# Fitting a nanobody to a TetR family regulator

A glutamate stands out among the hydrophobic side chains of one helix in our target, a TetR family transcriptional regulator from Actinomycetes.

Target sequence: MTSDVASRLRRAPRQERSRAMVDRILDAGEQMLIAHGFDGASTNRIAAAAGISPGSLYQYFPNKDAIAAAVIDRFSDQLSARVAARVSERLDQPAPDYVRESIAALIEALDVHPEFLRAVMEQTPRLGTGSKLVAFEQRIGELTVAYLTINKRQVRTDVTVDVAAWMLVRMVEHLCVRYILDQPSIEREKFIDEVTLMALNYLRPWPTPPEDCFGSPR

Starting nanobody: QVQLQESGGGLVQAGGSLRLSCAASGRTFSAALMGWFRQAPGKEREFVTAIFLSFDATNYADSVKGRFTISRDNAKNTAYLQMNSLKPEDTAVYYCAGIFSDPNNPGRLFDYWGQGTQVTVSS

The two are predicted to dock like this:
Amino acid sequence: MTSDVASRLRRAPRQERSRAMVDRILDAGEQMLIAHGFDGASTNRIAAAAGISPGSLYQYFPNKDAIAAAVIDRFSDQLSARVAARVSERLDQPAPDYVRESIAALIEALDVHPEFLRAVMEQTPRLGTGSKLVAFEQRIGELTVAYLTINKRQVRTDVTVDVAAWMLVRMVEHLCVRYILDQPSIEREKFIDEVTLMALNYLRPWPTPPEDCFGSPR
Amino acid sequence: QVQLQESGGGLVQAGGSLRLSCAASGRTFSAALMGWFRQAPGKEREFVTAIFLSFDATNYADSVKGRFTISRDNAKNTAYLQMNSLKPEDTAVYYCAGIFSDPNNPGRLFDYWGQGTQVTVSS
Repeated sequence: MTSDVASRLRRAPRQERSRAMVDRILDAGEQMLIAHGFDGASTNRIAAAAGISPGSLYQYFPNKDAIAAAVIDRFSDQLSARVAARVSERLDQPAPDYVRESIAALIEALDVHPEFLRAVMEQTPRLGTGSKLVAFEQRIGELTVAYLTINKRQVRTDVTVDVAAWMLVRMVEHLCVRYILDQPSIEREKFIDEVTLMALNYLRPWPTPPEDCFGSPR
Repeated sequence: QVQLQESGGGLVQAGGSLRLSCAASGRTFSAALMGWFRQAPGKEREFVTAIFLSFDATNYADSVKGRFTISRDNAKNTAYLQMNSLKPEDTAVYYCAGIFSDPNNPGRLFDYWGQGTQVTVSS
């Protein structure tokens, strides 16, 4: 169970059966958000889908806002874990390879449940401060800062690593989410190449490449 | 402020082993990554290895894969570098580095560096 999900609970699970019940409730919440949207996803419907009484559900979550927030936090953590599994042990590879693999990993992760992604991004109101994918942005931001720090030779010197990471994570996230949801007439490999090109060009000075920027031409 | 202190360096014969430690002290932000860089005489500092604490993932430079192992002890706020099968080309000053997040603003990240510890591998 992730730290963000735990912060949404009335109380932390004490046993493995309780953690399994939390997962069942979140699965039911996800199904109700997809099928009925946020307004139609009542605690009664979620309890019925989870196979428990509304009273039992209330012992775990105070309202549907808390359930929806926990479902979104779990999704955000899953996205970060899937991307990290592809790239977190490749921090010394050249920027073109690292950036492309990161974008490909995110696209693959977002495409697992596109109907749920739409429910989260377009059909559920903001239930707290900040981005809906805040856990993903924080975790991938840490990874990006680590990459840029290790490979600082390949990065232009007139931007700080924390600024570059903040900009790249949000640019890539937004474009990838819109690609999956809007289904533009752009082949997937071409889309990945174009976003990769944008990220690489951002990292080097314009209009003249620095002598130590990027190991490969575009 | 976070302070990083390396220990465990020294002189060792080729083929031998050393274990380096990096202890973080002071007011500690959450560590996102801890790792090691090295600088040989007349050369640029290079990446050796890192452990990414949020994902429990490790990274190694090609030149040290299979010989070096990074690990951590979160209770002691310490990272360790086990160096086996040492070669003369491993001779360098080894620097601990860490990337830490501000607990009040996790989007703010800070890097801290140790003073360095000398490792000398004789042939």

That glutamate is Glu142, and all three of the nanobody's binding loops (CDRs) touch it. Numbering runs sequentially along each chain, without an antibody scheme, and substitutions are always in the binder. Every structure and binding effect here is computed, not measured.

## Mutant 1

Problem: What does Phe55Met+Asn59Val+Leu109His, spanning CDR2 and CDR3, do to the starting design?

Solution: It is predicted to weaken binding, so the start remains the running best. No reliable pose emerges. Valine's side chain cannot replace binder Asn59's hydrogen bonds to the target backbone at Ser88, Arg90 and Leu91, though the other substitutions may also contribute.

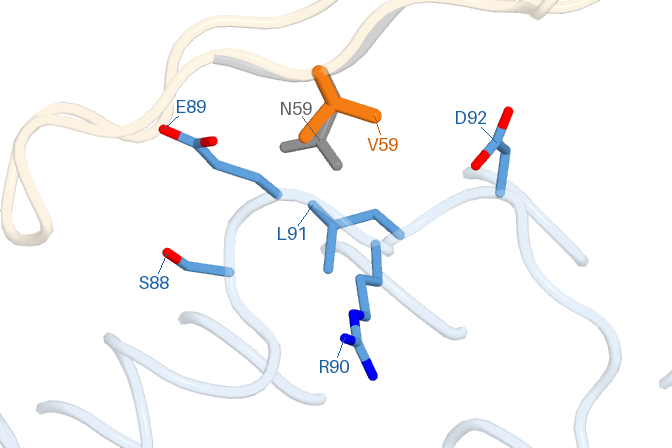
Asn59Val is overlaid on the earlier pose near target Ser88 to Asp92, with the old side chain gray, the new orange and target residues blue. Only one of the repeated predictions is pictured each time, with dashes for its possible hydrogen bonds; a bond that most other predictions lack is treated as absent in the text.

## Mutant 2

Problem: How does Phe52Tyr+Ile99Leu+Pro106Asp fare in the same loops?

Solution: It comes out far behind in the prediction and cannot be placed confidently. Binder Phe52 originally rests against target Glu142 and Leu143, and binder Ile99 against target Val145 and Ala146. An added hydroxyl or shifted branch might fit poorly there. Binder Pro106 only grazes the target but may shape CDR3.

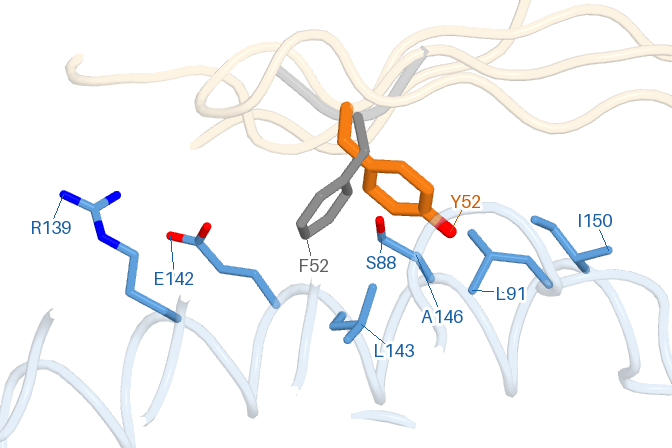
Phe52Tyr is overlaid on the earlier pose near target Glu142 and Leu143.

## Mutant 3

Problem: What follows from Phe52Leu+Ser54Arg, both in CDR2?

Solution: The modelled interaction gets much stronger, making this the running best. Leu52 trades phenylalanine's partners for target Ser88 and Leu91, while binder Phe55 gains target Leu143 and loses Ser80. Arg54 replaces serine's hydrogen bond to target Glu142 with a salt bridge, despite lying against the target's positive Arg139. Repacking, charge pairing or both could be responsible.

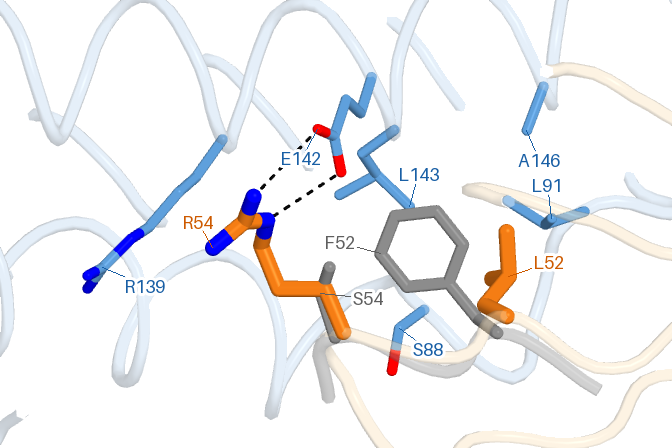
Phe52Leu+Ser54Arg is shown with target Ser88, Leu91, Arg139 and Glu142.

## Mutant 4

Problem: Phe55Lys+Arg108Leu+Leu109His moves a positive charge from CDR3 to CDR2; what happens?

Solution: Predicted binding weakens sharply, with no dependable pose. In the running best, Phe55 nestles among target Ala84, Ser88, Arg139 and Leu143, where lysine could meet repulsion. Leu108 cannot keep arginine's salt bridge to target Asp162, and His109 is more polar than the leucine touching target Val145.

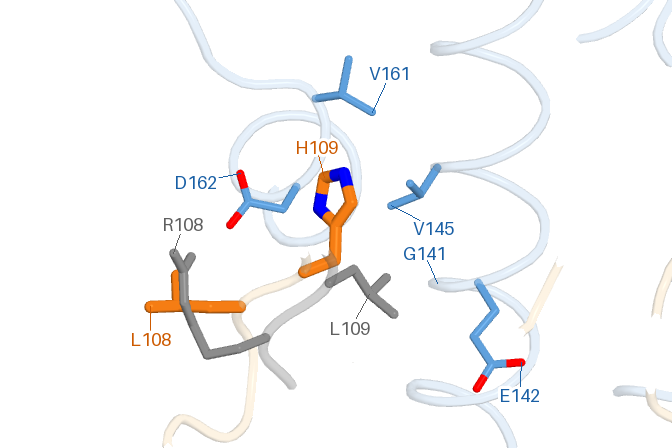
Arg108Leu+Leu109His is overlaid on the earlier pose near target Glu142, Val145 and Asp162.

## Mutant 5

Problem: How does CDR3 respond to Ile99Tyr+Pro106Thr+Arg108Asp?

Solution: The combination is predicted to be very harmful. Its placement is uncertain, but Asp108 could repel target Asp162, formerly arginine's partner. Tyrosine may also be too bulky where isoleucine meets target Val145, Ala146 and Thr149.

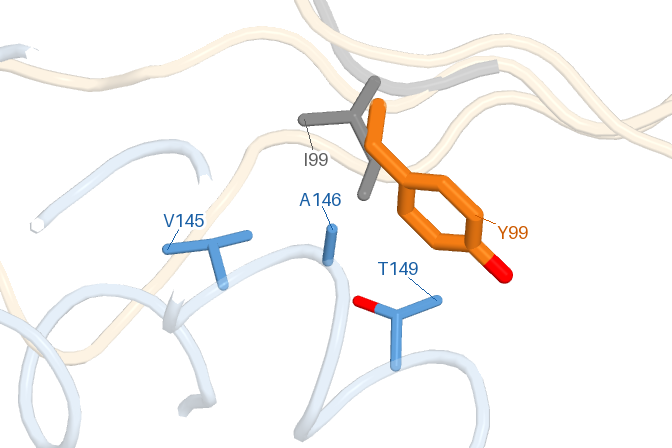
Ile99Tyr is overlaid on the earlier pose near target Val145, Ala146 and Thr149.

## Mutant 6

Problem: What would you expect from Ser30Arg+Ala57Thr, in CDR1 and CDR2?

Solution: Predicted binding is about unchanged, and the running best stays. Arg30 forms a salt bridge with target Glu142, where serine had no lasting contact. Thr57 keeps alanine's packing and adds hydrogen bonds to target Ser88. These bonds may only repay the cost of displacing water.

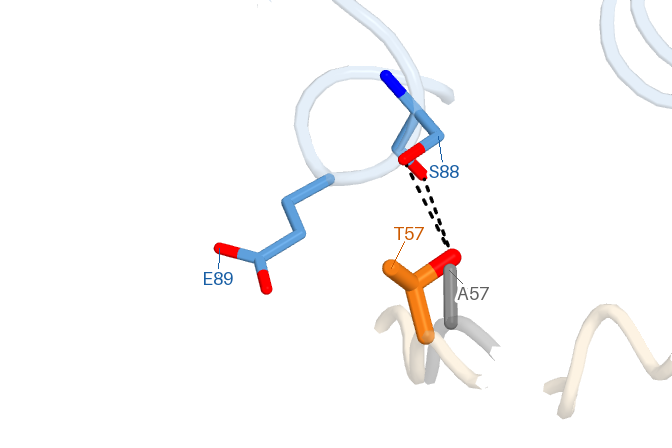
Ala57Thr is shown with target Ser88 and Glu89.

## Mutant 7

Problem: Where does Ala32Pro+Phe55Tyr+Arg108Thr, with one substitution per CDR, land?

Solution: It falls far behind in the prediction, without a trustworthy pose. Proline could distort CDR1 where alanine touches target Glu142, and tyrosine brings a hydroxyl into a partly hydrophobic site. Threonine also gives up the charge pairing with target Asp162.

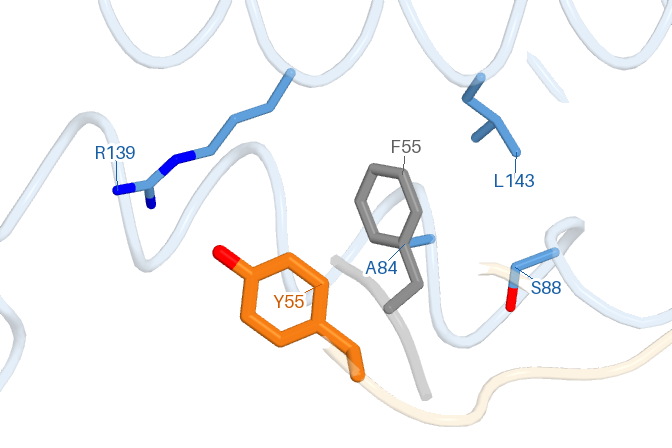
Phe55Tyr is overlaid on the earlier pose near target Ala84, Ser88, Arg139 and Leu143.

## Mutant 8

Problem: What happens when Leu52Thr+Leu109Tyr replaces two loop leucines?

Solution: The modelled interaction gets much weaker, and the pose is unresolved. Short, polar threonine may lose leucine's packing against target Ser88 and Leu91, while tyrosine needs more room beside target Glu142 and Val145. This pair cannot separate those effects.

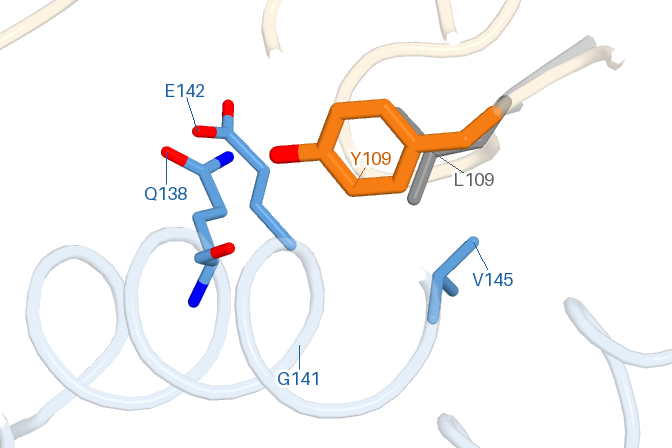
Leu109Tyr is overlaid on the earlier pose near target Glu142 and Val145.

## Mutant 9

Problem: How does Leu52Ile+Asp102Ser, in CDR2 and CDR3, compare?

Solution: It is predicted to be harmless but no improvement, and is not kept. Ile52 retains target Leu91 and swaps Ser88 for Leu143, suggesting that a similar hydrophobic side chain can serve. Binder position 102 makes no stable contact either way, and packing elsewhere shows both gains and losses.

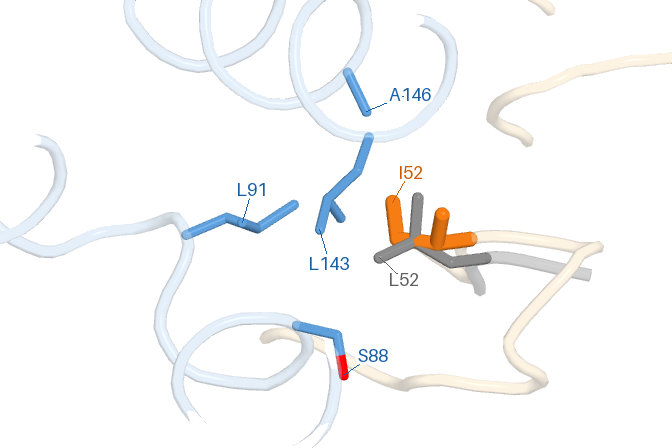
Leu52Ile is shown with target Ser88, Leu91 and Leu143.

## Mutant 10

Problem: What does Leu33Phe+Arg54Ser+Asp111Pro do across the three CDRs?

Solution: The prediction comes out roughly level, leaving the running best in place. Ser54 loses the salt bridge but hydrogen-bonds to target Glu142 and Arg139. Phe33 keeps target Ala146 and adds Ile150, while Pro111 newly reaches target Val161. Either these contacts compensate, or the salt bridge matters little.

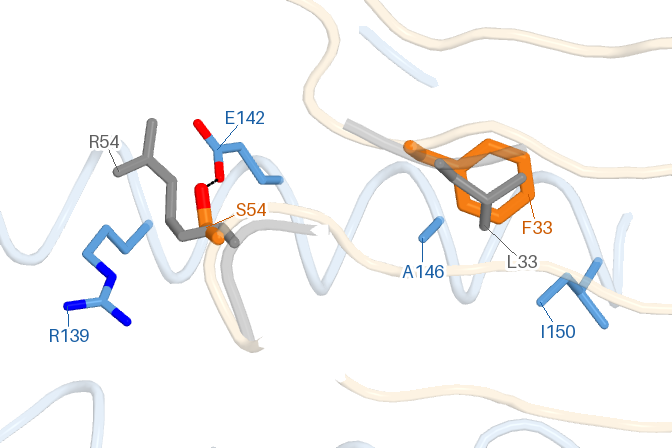
Leu33Phe+Arg54Ser is shown with target Arg139, Glu142, Ala146 and Ile150.

## Mutant 11

Problem: What comes of Asn59Tyr+Ile99Leu+Ser101Arg, in CDR2 and CDR3?

Solution: It is predicted to weaken binding greatly. Tyr59 hydrogen-bonds to the target backbone at Ser88 and Glu89, losing asparagine's bonds to Arg90 and Leu91. Leu99 holds target Val145 but releases Ala146 and Thr149. A new salt bridge from Arg101 to target Glu142 apparently cannot compensate.

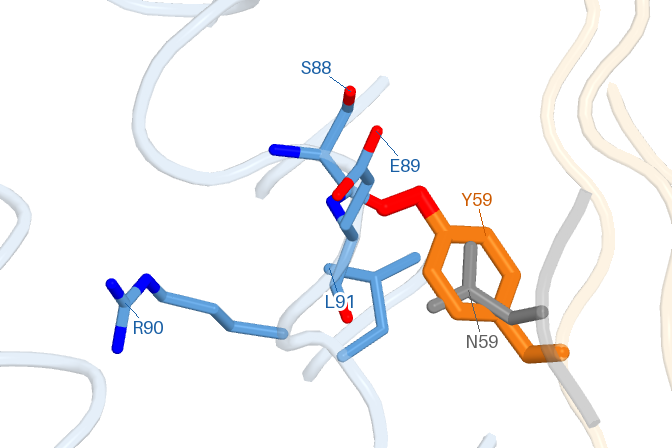
Asn59Tyr is shown with target Ser88, Glu89, Arg90 and Leu91.

## Mutant 12

Problem: How does Gly107Asp+Leu109Tyr+Asp111Thr, all in CDR3, perform?

Solution: It comes out ahead in the prediction and becomes the running best. Where glycine had no lasting contact, Asp107 lies against target Trp166 and forms a salt bridge with target Arg170. Tyr109 keeps leucine's partners and adds target Asp162, while position 111 remains without a stable partner. No substitution earns sole credit, but tyrosine's acceptance here casts suspicion on Leu52Thr in mutant 8.

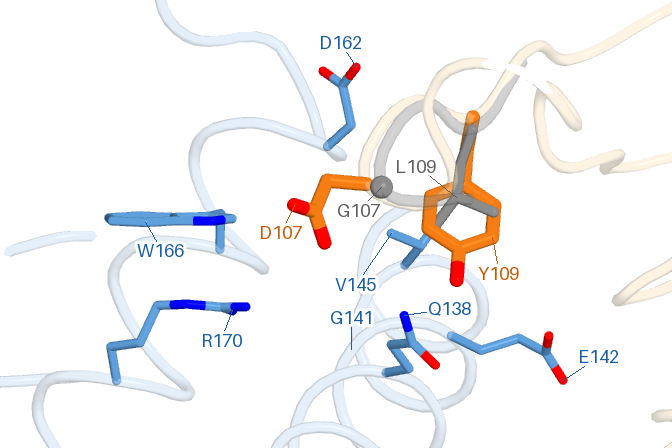
Gly107Asp+Leu109Tyr is shown with target Val145, Asp162, Trp166 and Arg170.

## Mutant 13

Problem: What is the effect of Arg54Tyr+Ala57Lys+Ile99His, in CDR2 and CDR3?

Solution: The modelled interaction gets far weaker. Tyr54 loses target Glu142, although Lys57 gains a salt bridge to target Glu89 and His99 a hydrogen bond to target Thr149. The contacts do not readily explain so large a drop; burying polar histidine beside target Val145 may be costly.

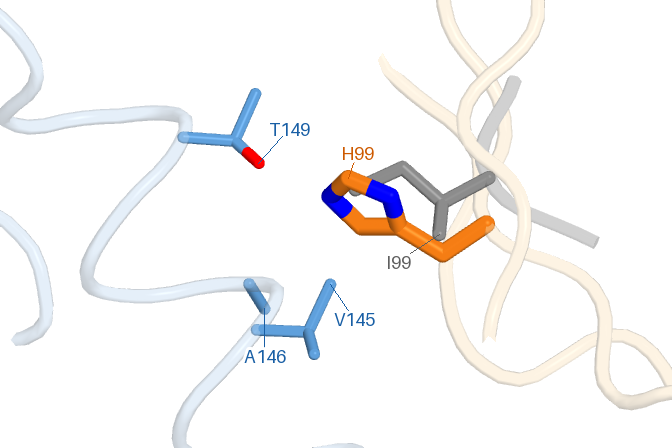
Ile99His is shown with target Val145, Ala146 and Thr149.

## Mutant 14

Problem: How do those loops take Ala57Asp+Tyr109Ser?

Solution: The pair is predicted to be very harmful and yields no convincing pose. Aspartate could repel target Glu89, which alanine touches. Serine is probably too small to replace tyrosine against target Glu142, Val145 and Asp162.

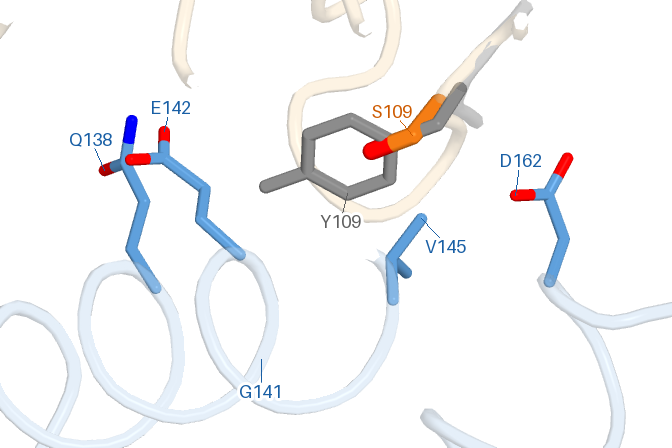
Tyr109Ser is overlaid on the earlier pose near target Glu142, Val145 and Asp162.

## What this target wants

The overall best is mutant 12, which carries Phe52Leu+Ser54Arg+Gly107Asp+Leu109Tyr+Asp111Thr and finishes far ahead of the start in the prediction, with a confidently modelled interface.

Final sequence: QVQLQESGGGLVQAGGSLRLSCAASGRTFSAALMGWFRQAPGKEREFVTAILLRFDATNYADSVKGRFTISRDNAKNTAYLQMNSLKPEDTAVYYCAGIFSDPNNPDRYFTYWGQGTQVTVSS

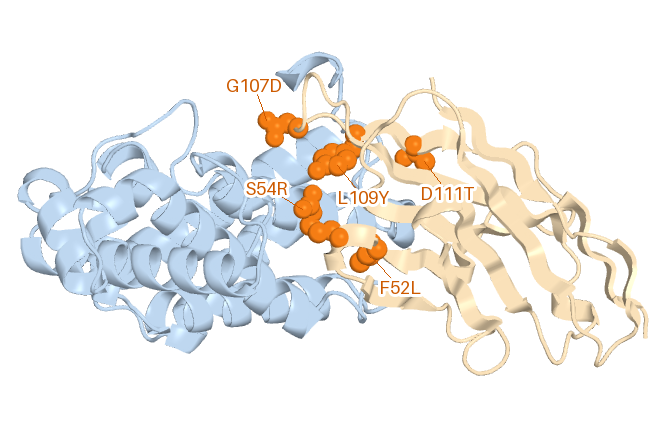
The final complex shows the target in pale blue and the binder in pale orange, with side chains that differ from the start as orange spheres.

Because substitutions always come in groups, preferences at single positions are inferences. In CDR2, the predictions favor leucine or isoleucine at 52 against target Leu91, phenylalanine at 55 between target Ala84 and Leu143, and asparagine at 59 to bond with the target's loop backbone. In CDR3, they favor isoleucine at 99 and tyrosine or leucine at 109, both covering target Val145.

Around this packing, the favored design pairs charges: binder Asp107 with target Arg170, binder Arg108 with target Asp162, and binder Arg54 with target Glu142, although serine can serve at 54 alongside other changes.

The predictions disfavor mutants that replace binder Phe55, Asn59, Ile99 or Arg108, or that put a hydroxyl at 52, either charge at 57, or histidine or serine at 109. They favor preserving the hydrophobic fit and backbone hydrogen bonds over simply adding polar contacts.